The target is small ribosomal subunit protein bS18 from Alphaproteobacteria, and the sequence shown may cover only one domain. It poses a mixed chemical problem: its helices and loops set positively charged side chains beside nonpolar patches and exposed backbone. A binder, here a 117-residue nanobody, has to cover the nonpolar parts while accommodating the charges and hydrogen-bonding groups around them.

Target sequence: MPKSLVFRKKSDPIEGKLIDYKNLELLKAYLTPRGKILPSRITGVTPKNQRRLATAIKRARYLGLLPYVRNNK

Starting nanobody: QVQLQESGGGLVQPGGSLRLSCAASGFLSDYALLRWYRQAPGEEREFVAFITVGTGSTNYADSVKGRFTISRDNGKNTLYLQMNSLKPEDTAVYFCVAVDWEGRNSWGQGTQVTVSS

Modelled complex:
Amino acid sequence: MPKSLVFRKKSDPIEGKLIDYKNLELLKAYLTPRGKILPSRITGVTPKNQRRLATAIKRARYLGLLPYVRNNK
Amino acid sequence: QVQLQESGGGLVQPGGSLRLSCAASGFLSDYALLRWYRQAPGEEREFVAFITVGTGSTNYADSVKGRFTISRDNGKNTLYLQMNSLKPEDTAVYFCVAVDWEGRNSWGQGTQVTVSS
Repeated sequence: MPKSLVFRKKSDPIEGKLIDYKNLELLKAYLTPRGKILPSRITGVTPKNQRRLATAIKRARYLGLLPYVRNNK
Repeated sequence: QVQLQESGGGLVQPGGSLRLSCAASGFLSDYALLRWYRQAPGEEREFVAFITVGTGSTNYADSVKGRFTISRDNGKNTLYLQMNSLKPEDTAVYFCVAVDWEGRNSWGQGTQVTVSS
């Protein structure tokens, strides 16, 4: 059974934006206070864009630009 | 689930301003994220802005960035949308939404904003 072909572009808050590891203001909007990536069910980001977002965040963490998850916060 | 009621909509000329309010019956601090959507007749619901409860981070649709400001008042359980430099394409019913940590949405009834000369 095919998934819906209708894009939910207008509801996706990150659609059309540059999802890039250097765009830290954008990426920070999708982290919890502990630094965990917010689930797409909460943010409304599409599955495709969620994968792109997670990749950019992980790259930014590796390069020291964003924090990893913090256990005490 | 919290009950939400929007207010502040109306008719305004292009270039005008409106401030929408969304009053909550319960504590918005219990939610993960608060947002505004809008929907014009015959169109899909469109994301406008969100604010995260934990960090206060904001995100805006490109079509409204620089003109609209989302904010909230912790003490009054109220979400706001300040809309400046309004354009005819901003005409829509505006809805506030509270999203809990399980991803469940609580929607308001909507308030009409009409931008017309």

All structures and binding changes here come from a computer model's assessment of predicted interfaces, and none is measured. Numbering runs sequentially along each chain, without an antibody scheme.

At the start, the nanobody's CDR1 and CDR3 loops gather around target Ile42, CDR2 lies along target Pro13, Ala29, Tyr30 and Pro33, and the framework meets target Lys10, Ser11 and Lys17. Each round makes replacements in the parent sequence, meaning the best design so far, and is compared with it.

## Round 1

What do Ser57Gly and Thr58Lys do in CDR2?

Result: Computed binding holds steady, and the parent sequence stays. Ser57 rests against target Ala29, whereas glycine, with no side chain, only grazes it. Position 58 hardly reaches Ala29 as either threonine or lysine. Binder Arg35 also loses its packing against target Thr43, at no evident cost.

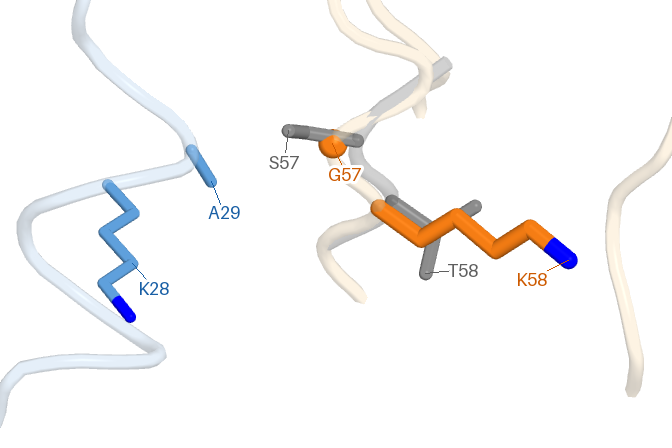
Ser57Gly and Thr58Lys near target Lys28 and Ala29, with old side chains gray, new ones orange and target residues blue, as in all close-ups. Throughout, dashed lines are the polar contacts of just the one model drawn; the text follows the consensus of the predictions, so the two can differ.

## Round 2

How do Phe50Tyr and Asn59Tyr fare in CDR2?

Result: Computed binding goes down sharply, and the pair is dropped. In the parent sequence, Phe50 lies against target Pro13 and Tyr30, and Asn59 hydrogen-bonds to Tyr30. The variant has no reliable predicted placement. The larger side chains may crowd this patch, but neither can be blamed alone.

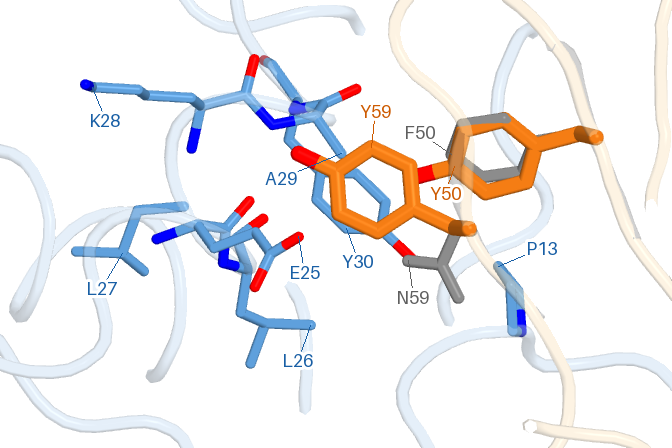
Asn59Tyr and Phe50Tyr, laid onto the earlier design's pose, near target Pro13 and Glu25 through Tyr30.

## Round 3

What follows from Ser57Asn and Thr58Lys in CDR2, with Val99Thr in CDR3?

Result: The combination is predicted to be harmful and is set aside. Asn57 keeps the contact with target Ala29 and adds a hydrogen bond to the backbone of Lys28, while Lys58 remains peripheral. Binder Tyr37 and Trp107 newly reach target Leu5. These gains do not explain the decline. Thr99 still touches target Ile42, but its hydroxyl may suit that hydrocarbon less well than valine's methyl group.

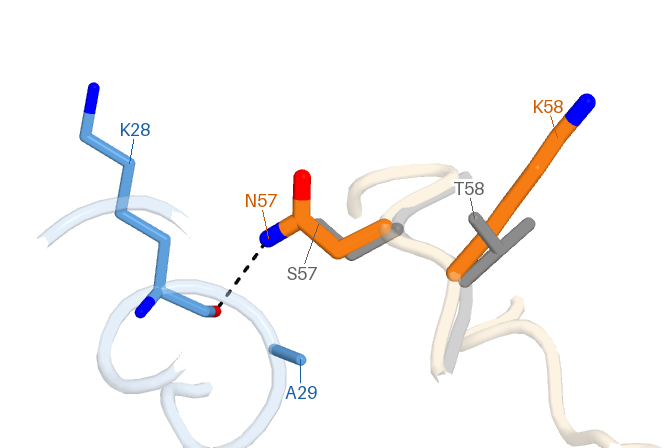
Ser57Asn and Thr58Lys beside target Lys28 and Ala29.

## Round 4

What does Arg35Phe do in CDR1?

Result: Computed binding falls steeply, so Arg35 stays. The arginine hydrogen-bonds to the backbone of target Ile42 and Thr43. With phenylalanine, the model cannot place the nanobody with confidence. A rigid, bulky ring may fit poorly beside this polar backbone, where arginine can bend.

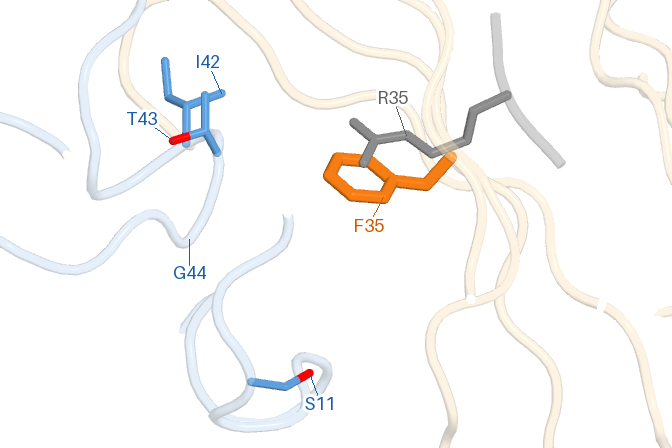
Arg35Phe with target Ser11, Ile42, Thr43 and Gly44.

## Round 5

What is the effect of Leu33Phe, also in CDR1?

Result: This replacement is predicted to be very harmful and is discarded. Leu33 nestles against target Ile42 and Thr43, and the variant yields no dependable complex. Both side chains are nonpolar, so size and shape are the likely problem.

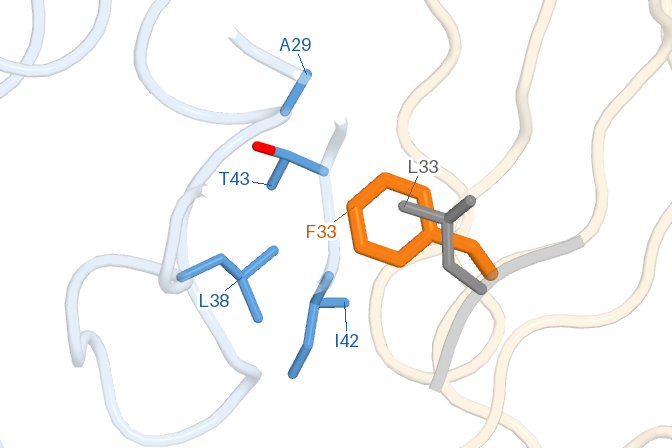
Leu33Phe among target Ala29, Leu38, Ile42 and Thr43.

## Round 6

How does Thr52Asn in CDR2 affect the design?

Result: Computed binding goes up, and the variant becomes the parent sequence. Thr52 only brushes target Ala29 and Leu38. Asn52 hydrogen-bonds to the backbone of target Ala29 and Leu31, probably because its amide reaches farther than threonine's hydroxyl. A loosely engaged position thus gains a definite role. In the framework, Glu44 also meets target Phe7.

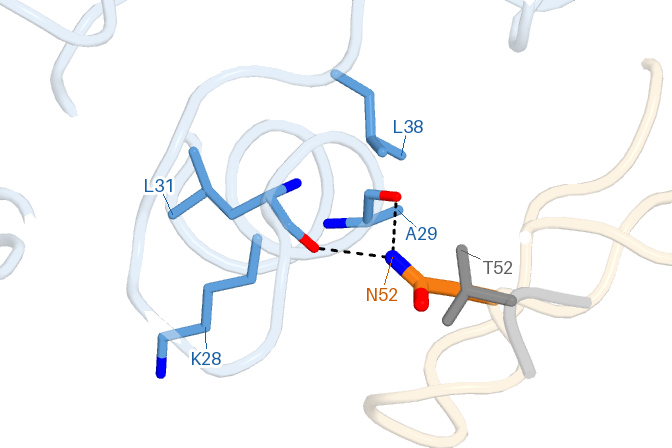
Thr52Asn near target Lys28, Ala29, Leu31 and Leu38.

## Round 7

What happens with Val99Trp in CDR3?

Result: A large drop in computed binding leaves valine in place. Val99 sits against target Ile42, while the tryptophan variant has no trustworthy docked arrangement. Binder Ala32, Leu33 and Trp101 already surround that isoleucine, so there is probably little room for another large ring system.

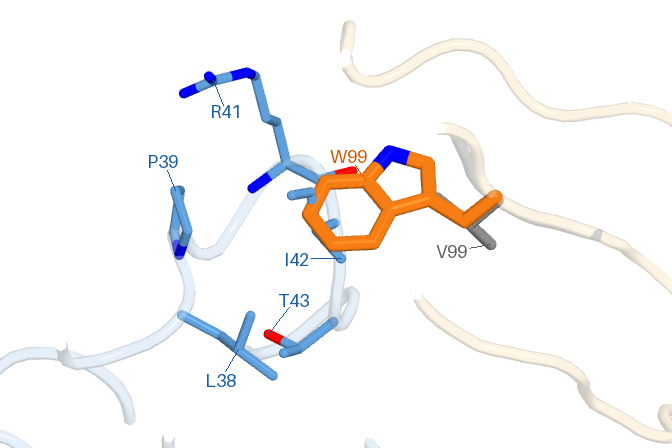
Val99Trp, laid onto the earlier design's pose, near target Leu38, Pro39 and Arg41 through Thr43.

## Round 8

What does Val53Pro change in CDR2?

Result: Proline is predicted to be harmful and is not kept. Neither side chain makes a lasting target contact, but the neighbors shift. Binder Thr55 leaves target Pro33 and hydrogen-bonds to the backbone of Lys28, and binder Leu33 reaches target Leu38. Proline restricts the backbone, so it may act by reshaping the loop.

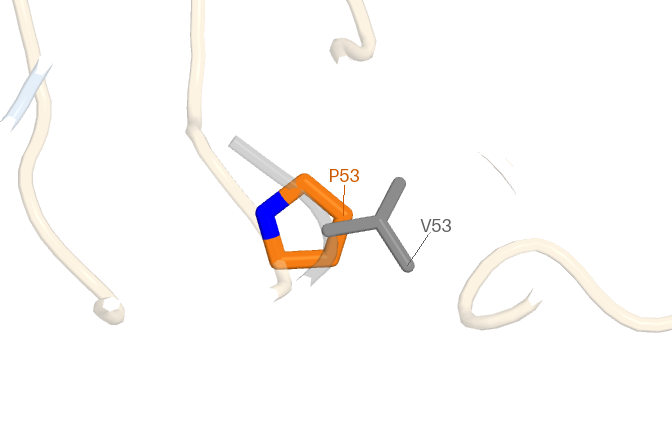
Val53Pro, with no target residue close enough to be drawn.

## Round 9

How do Ser57Arg in CDR2 and Asn105Arg in CDR3 perform together?

Result: The pair is predicted to be helpful, and both enter the parent sequence. Arg57 extends serine's contact with target Ala29 to Lys28, despite approaching that like charge. Asn105 has no stable partner, but Arg105 hydrogen-bonds to the backbone of target Arg41 and Ile42. Arginine's length and hydrogen-bond donors plausibly suit exposed backbone oxygens, although the credit cannot be divided between the replacements.

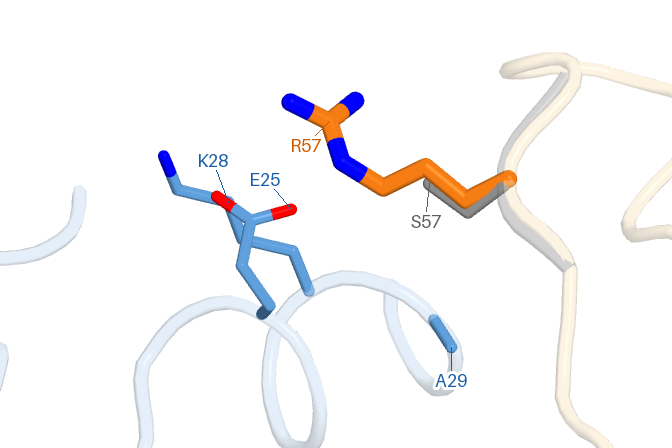
Ser57Arg beside target Glu25, Lys28 and Ala29.

## Round 10

What comes of Thr58Lys in CDR2 with Glu102Ser in CDR3?

Result: Computed binding is essentially unchanged, and neither is adopted here. Position 58 still only skims target Ala29. Position 102 hydrogen-bonds to target Arg41 through its own backbone, which serine does just as glutamate does. The negative charge appears dispensable.

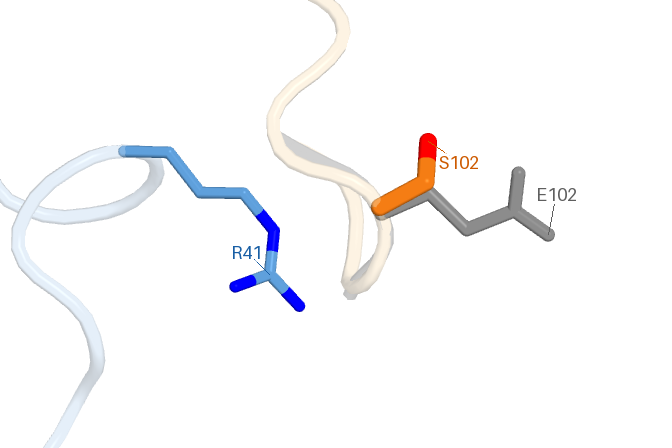
Glu102Ser next to target Arg41.

## Round 11

What if Arg35Ser in CDR1 accompanies Thr58Lys and Glu102Ser?

Result: Computed binding goes up, and all three join the parent sequence. By now Arg35 hydrogen-bonds to the backbone of target Ser11 and Thr43. Ser35 makes no persistent contact, while binder Tyr37 gains a hydrogen bond to the Ser11 backbone. Positions 58 and 102 behave as before.

Since the other replacements were neutral together in round 10, Arg35Ser makes the difference in this setting. A small side chain may relieve crowding, which would also fit the result with phenylalanine. Contacts can evidently be given up with a net predicted gain.

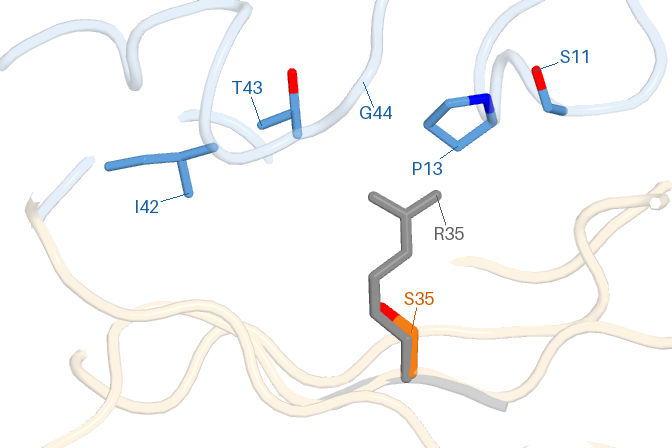
Arg35Ser with target Ser11, Pro13 and Ile42 through Gly44.

## Round 12

What do Val99Ile and Ser102Lys do in CDR3?

Result: They are predicted to be harmless but bring no gain, so the parent sequence stands. Ile99 covers target Ile42 as valine does, suggesting room for slightly more hydrocarbon. Lys102 retains the backbone hydrogen bond to target Arg41, which has now survived negative, neutral and positive side chains.

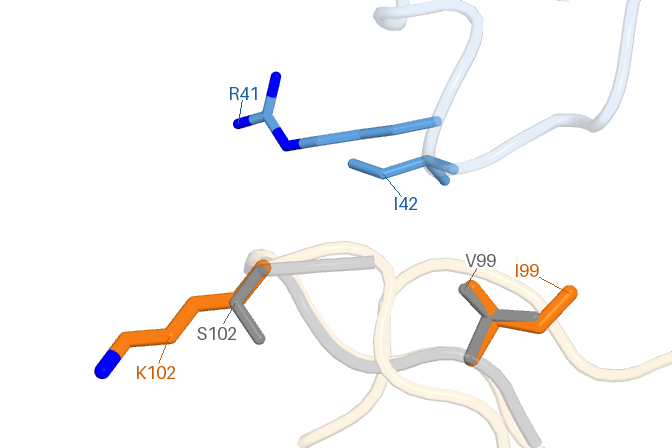
Val99Ile and Ser102Lys beside target Arg41 and Ile42.

## Round 13

How does the design respond to Ala32Met in CDR1, Arg57Lys in CDR2 and Arg105Gly in CDR3?

Result: Computed binding goes down a long way, and the set is rejected. Lys57 preserves the salt bridge that Arg57 makes with target Glu25 in the parent sequence. Gly105 gives up the hydrogen bonds to the backbone of target Arg41 and Ile42. Met32 spreads from target Ile42 onto Leu38, while binder Trp101 loses both. The lost bonds and a displaced tryptophan are plausible causes, but they are not tested separately.

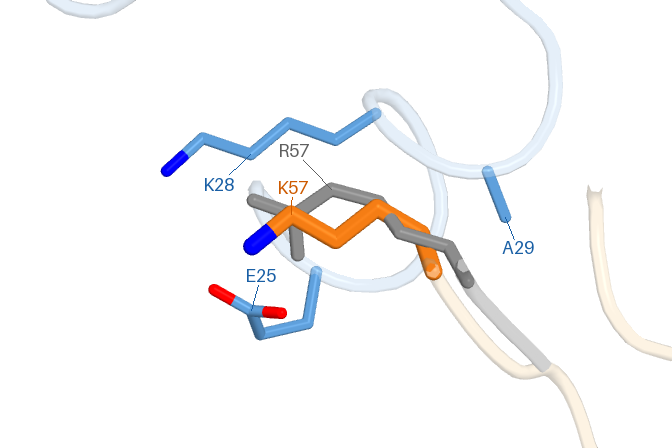
Arg57Lys near target Glu25, Lys28 and Ala29.

## Round 14

What is the outcome of Asn52Phe and Asn59Gln in CDR2?

Result: Computed binding stays about level, and both asparagines remain. Phe52 exchanges hydrogen bonds to the backbone of target Ala29 and Leu31 for packing against Thr32, Pro33 and Leu38. Gln59 lies against target Ala29 and Tyr30, without asparagine's hydrogen bonds to Tyr30 and the Pro13 backbone. Nonpolar contact may compensate for the lost polar bonds.

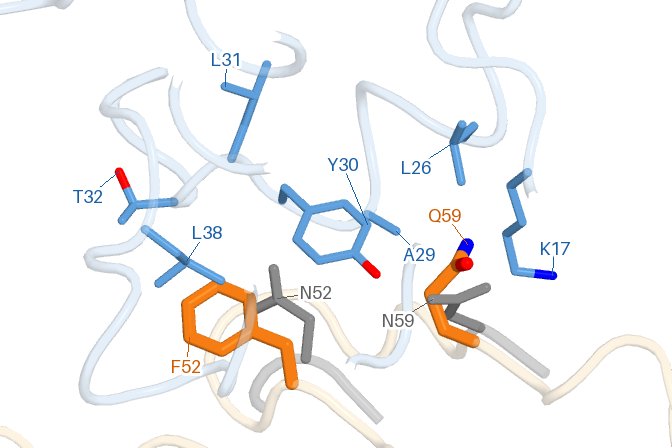
Asn52Phe and Asn59Gln among target Lys17, Leu26, Ala29 through Thr32, and Leu38.

## Round 15

Where do Phe50Tyr and Lys58Thr in CDR2 lead?

Result: The pair is predicted to be harmful and goes no further. Tyr50 keeps phenylalanine's contacts with target Pro13 and Tyr30, but trades packing against Ala29 for a hydrogen bond to its backbone. Binder Asn59 loses its bond to the Pro13 backbone. Position 58 remains marginal, so suspicion falls on the added hydroxyl, which may be costly to bury.

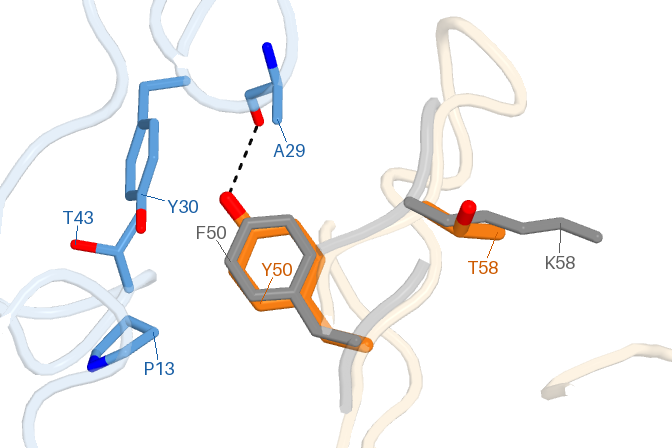
Phe50Tyr and Lys58Thr with target Pro13, Ala29, Tyr30 and Thr43.

## Round 16

What do Gly54Glu and Arg57Asn in CDR2 do alongside Val99Thr in CDR3?

Result: Computed binding goes down, and none is carried forward. Glu54 leans on target Pro33, which glycine scarcely reaches. Asn57 hydrogen-bonds to the backbone of target Lys28 but lacks arginine's salt bridge with Glu25. Thr99 again brings a polar group toward target Ile42. Any could contribute, and Asn57 and Thr99 also occur together in round 3's decline.

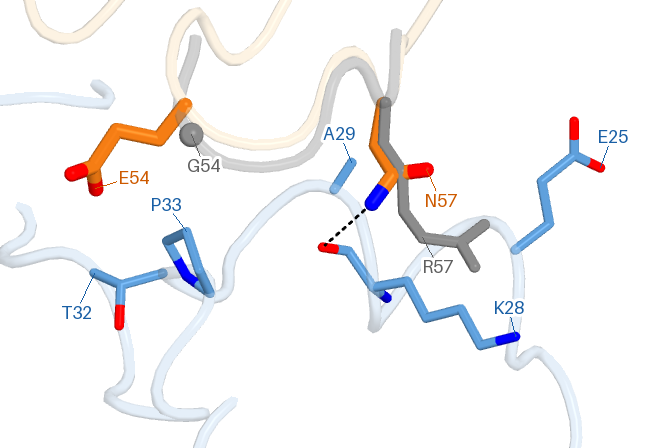
Arg57Asn and Gly54Glu near target Glu25, Lys28, Ala29, Thr32 and Pro33.

## Round 17

How do Gly54Ala and Lys58Ser in CDR2 fare with Gly103Asn in CDR3?

Result: These replacements are predicted to be harmful, so the parent sequence is kept. Ala54 and Asn103 make firmer contact than the glycines with target Pro33 and Arg41, respectively, while position 58 stays at the edge. However, binder Ser102 loses its backbone hydrogen bond to Arg41. Glycine permits backbone angles that other residues resist, and either loop may depend on that freedom.

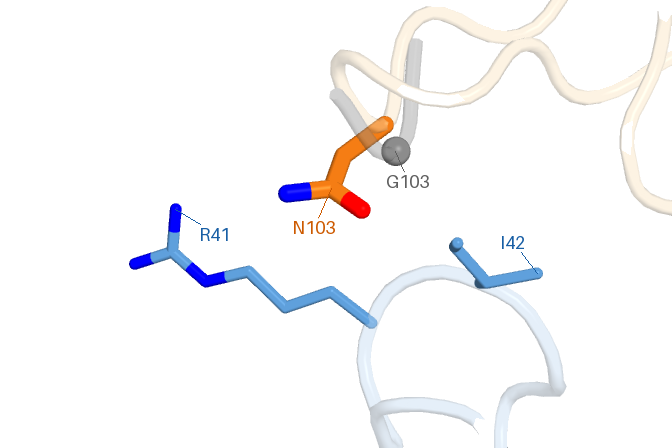
Gly103Asn beside target Arg41 and Ile42.

## Round 18

What does Asn59Ser do by itself in CDR2?

Result: Serine is predicted to be harmless, though without a gain Asn59 stays. The shorter side chain loses the hydrogen bonds to target Tyr30 and the Pro13 backbone, and only grazes Lys17 and Tyr30. Those bonds apparently add little, perhaps because water serves these groups about as well.

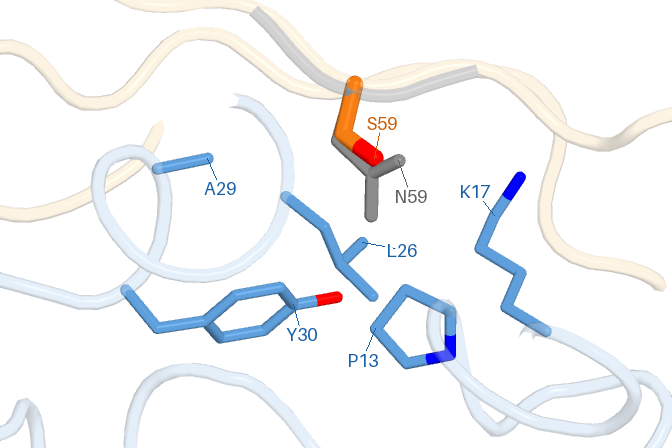
Asn59Ser among target Pro13, Lys17, Leu26, Ala29 and Tyr30.

## Round 19

What is the effect of Phe50Trp in CDR2?

Result: Computed binding goes down, and phenylalanine is retained. Trp50 still meets target Pro13 and Tyr30, but touches Thr43 in place of Ala29. Binder Asn59 loses its bond to the Pro13 backbone, though round 18 suggests that matters little. More likely, the larger ring system fits this patch less well.

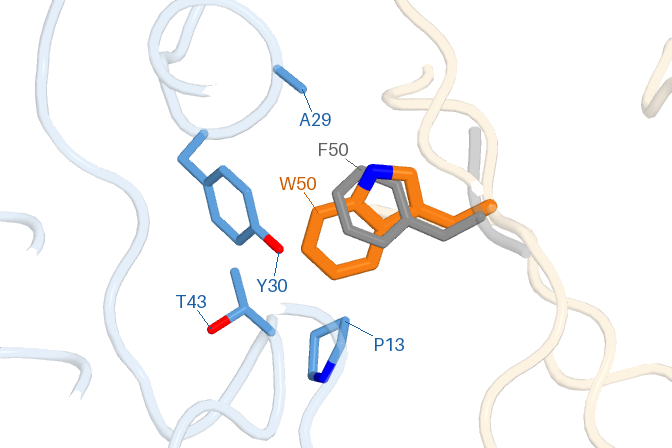
Phe50Trp with target Pro13, Ala29, Tyr30 and Thr43.

## What this target wants

The best design overall comes from round 11 and carries Arg35Ser, Thr52Asn, Ser57Arg, Thr58Lys, Glu102Ser and Asn105Arg. Its computed binding is far better than the starting nanobody's, and its interface is predicted with confidence.

Final nanobody: QVQLQESGGGLVQPGGSLRLSCAASGFLSDYALLSWYRQAPGEEREFVAFINVGTGRKNYADSVKGRFTISRDNGKNTLYLQMNSLKPEDTAVYFCVAVDWSGRRSWGQGTQVTVSS

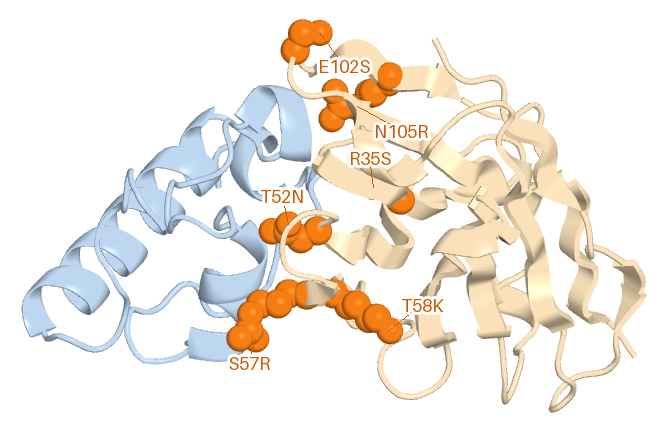
The whole final complex, with the target pale blue, the binder pale orange and side chains that differ from the start as orange spheres.

The predictions favor closely fitted nonpolar side chains at the core. Binder Ala32, Leu33, Trp101 and valine or isoleucine at 99 surround target Ile42, while Phe50 covers target Pro13, Ala29 and Tyr30. Position 35 does best with a small serine.

Around that core, they favor side chains that reach the target's backbone: Asn52 to Ala29 and Leu31, and Arg105 to Arg41 and Ile42. Arg57, introduced with Arg105, pairs with target Glu25. In the framework, Tyr37, Phe47 and Asp62 engage target Ser11, Lys10 and Lys17, respectively, though none is varied. Positions 58 and 102 appear permissive, 59 accepts serine, and 52 accepts phenylalanine alongside Gln59.

The predictions argue against phenylalanine at 33 or 35, tryptophan at 50 or 99, and proline at 53. With less certainty, because other replacements came with them, they also disfavor tyrosine at 50, threonine at 99, and the loss of Gly54, Gly103 or Arg105.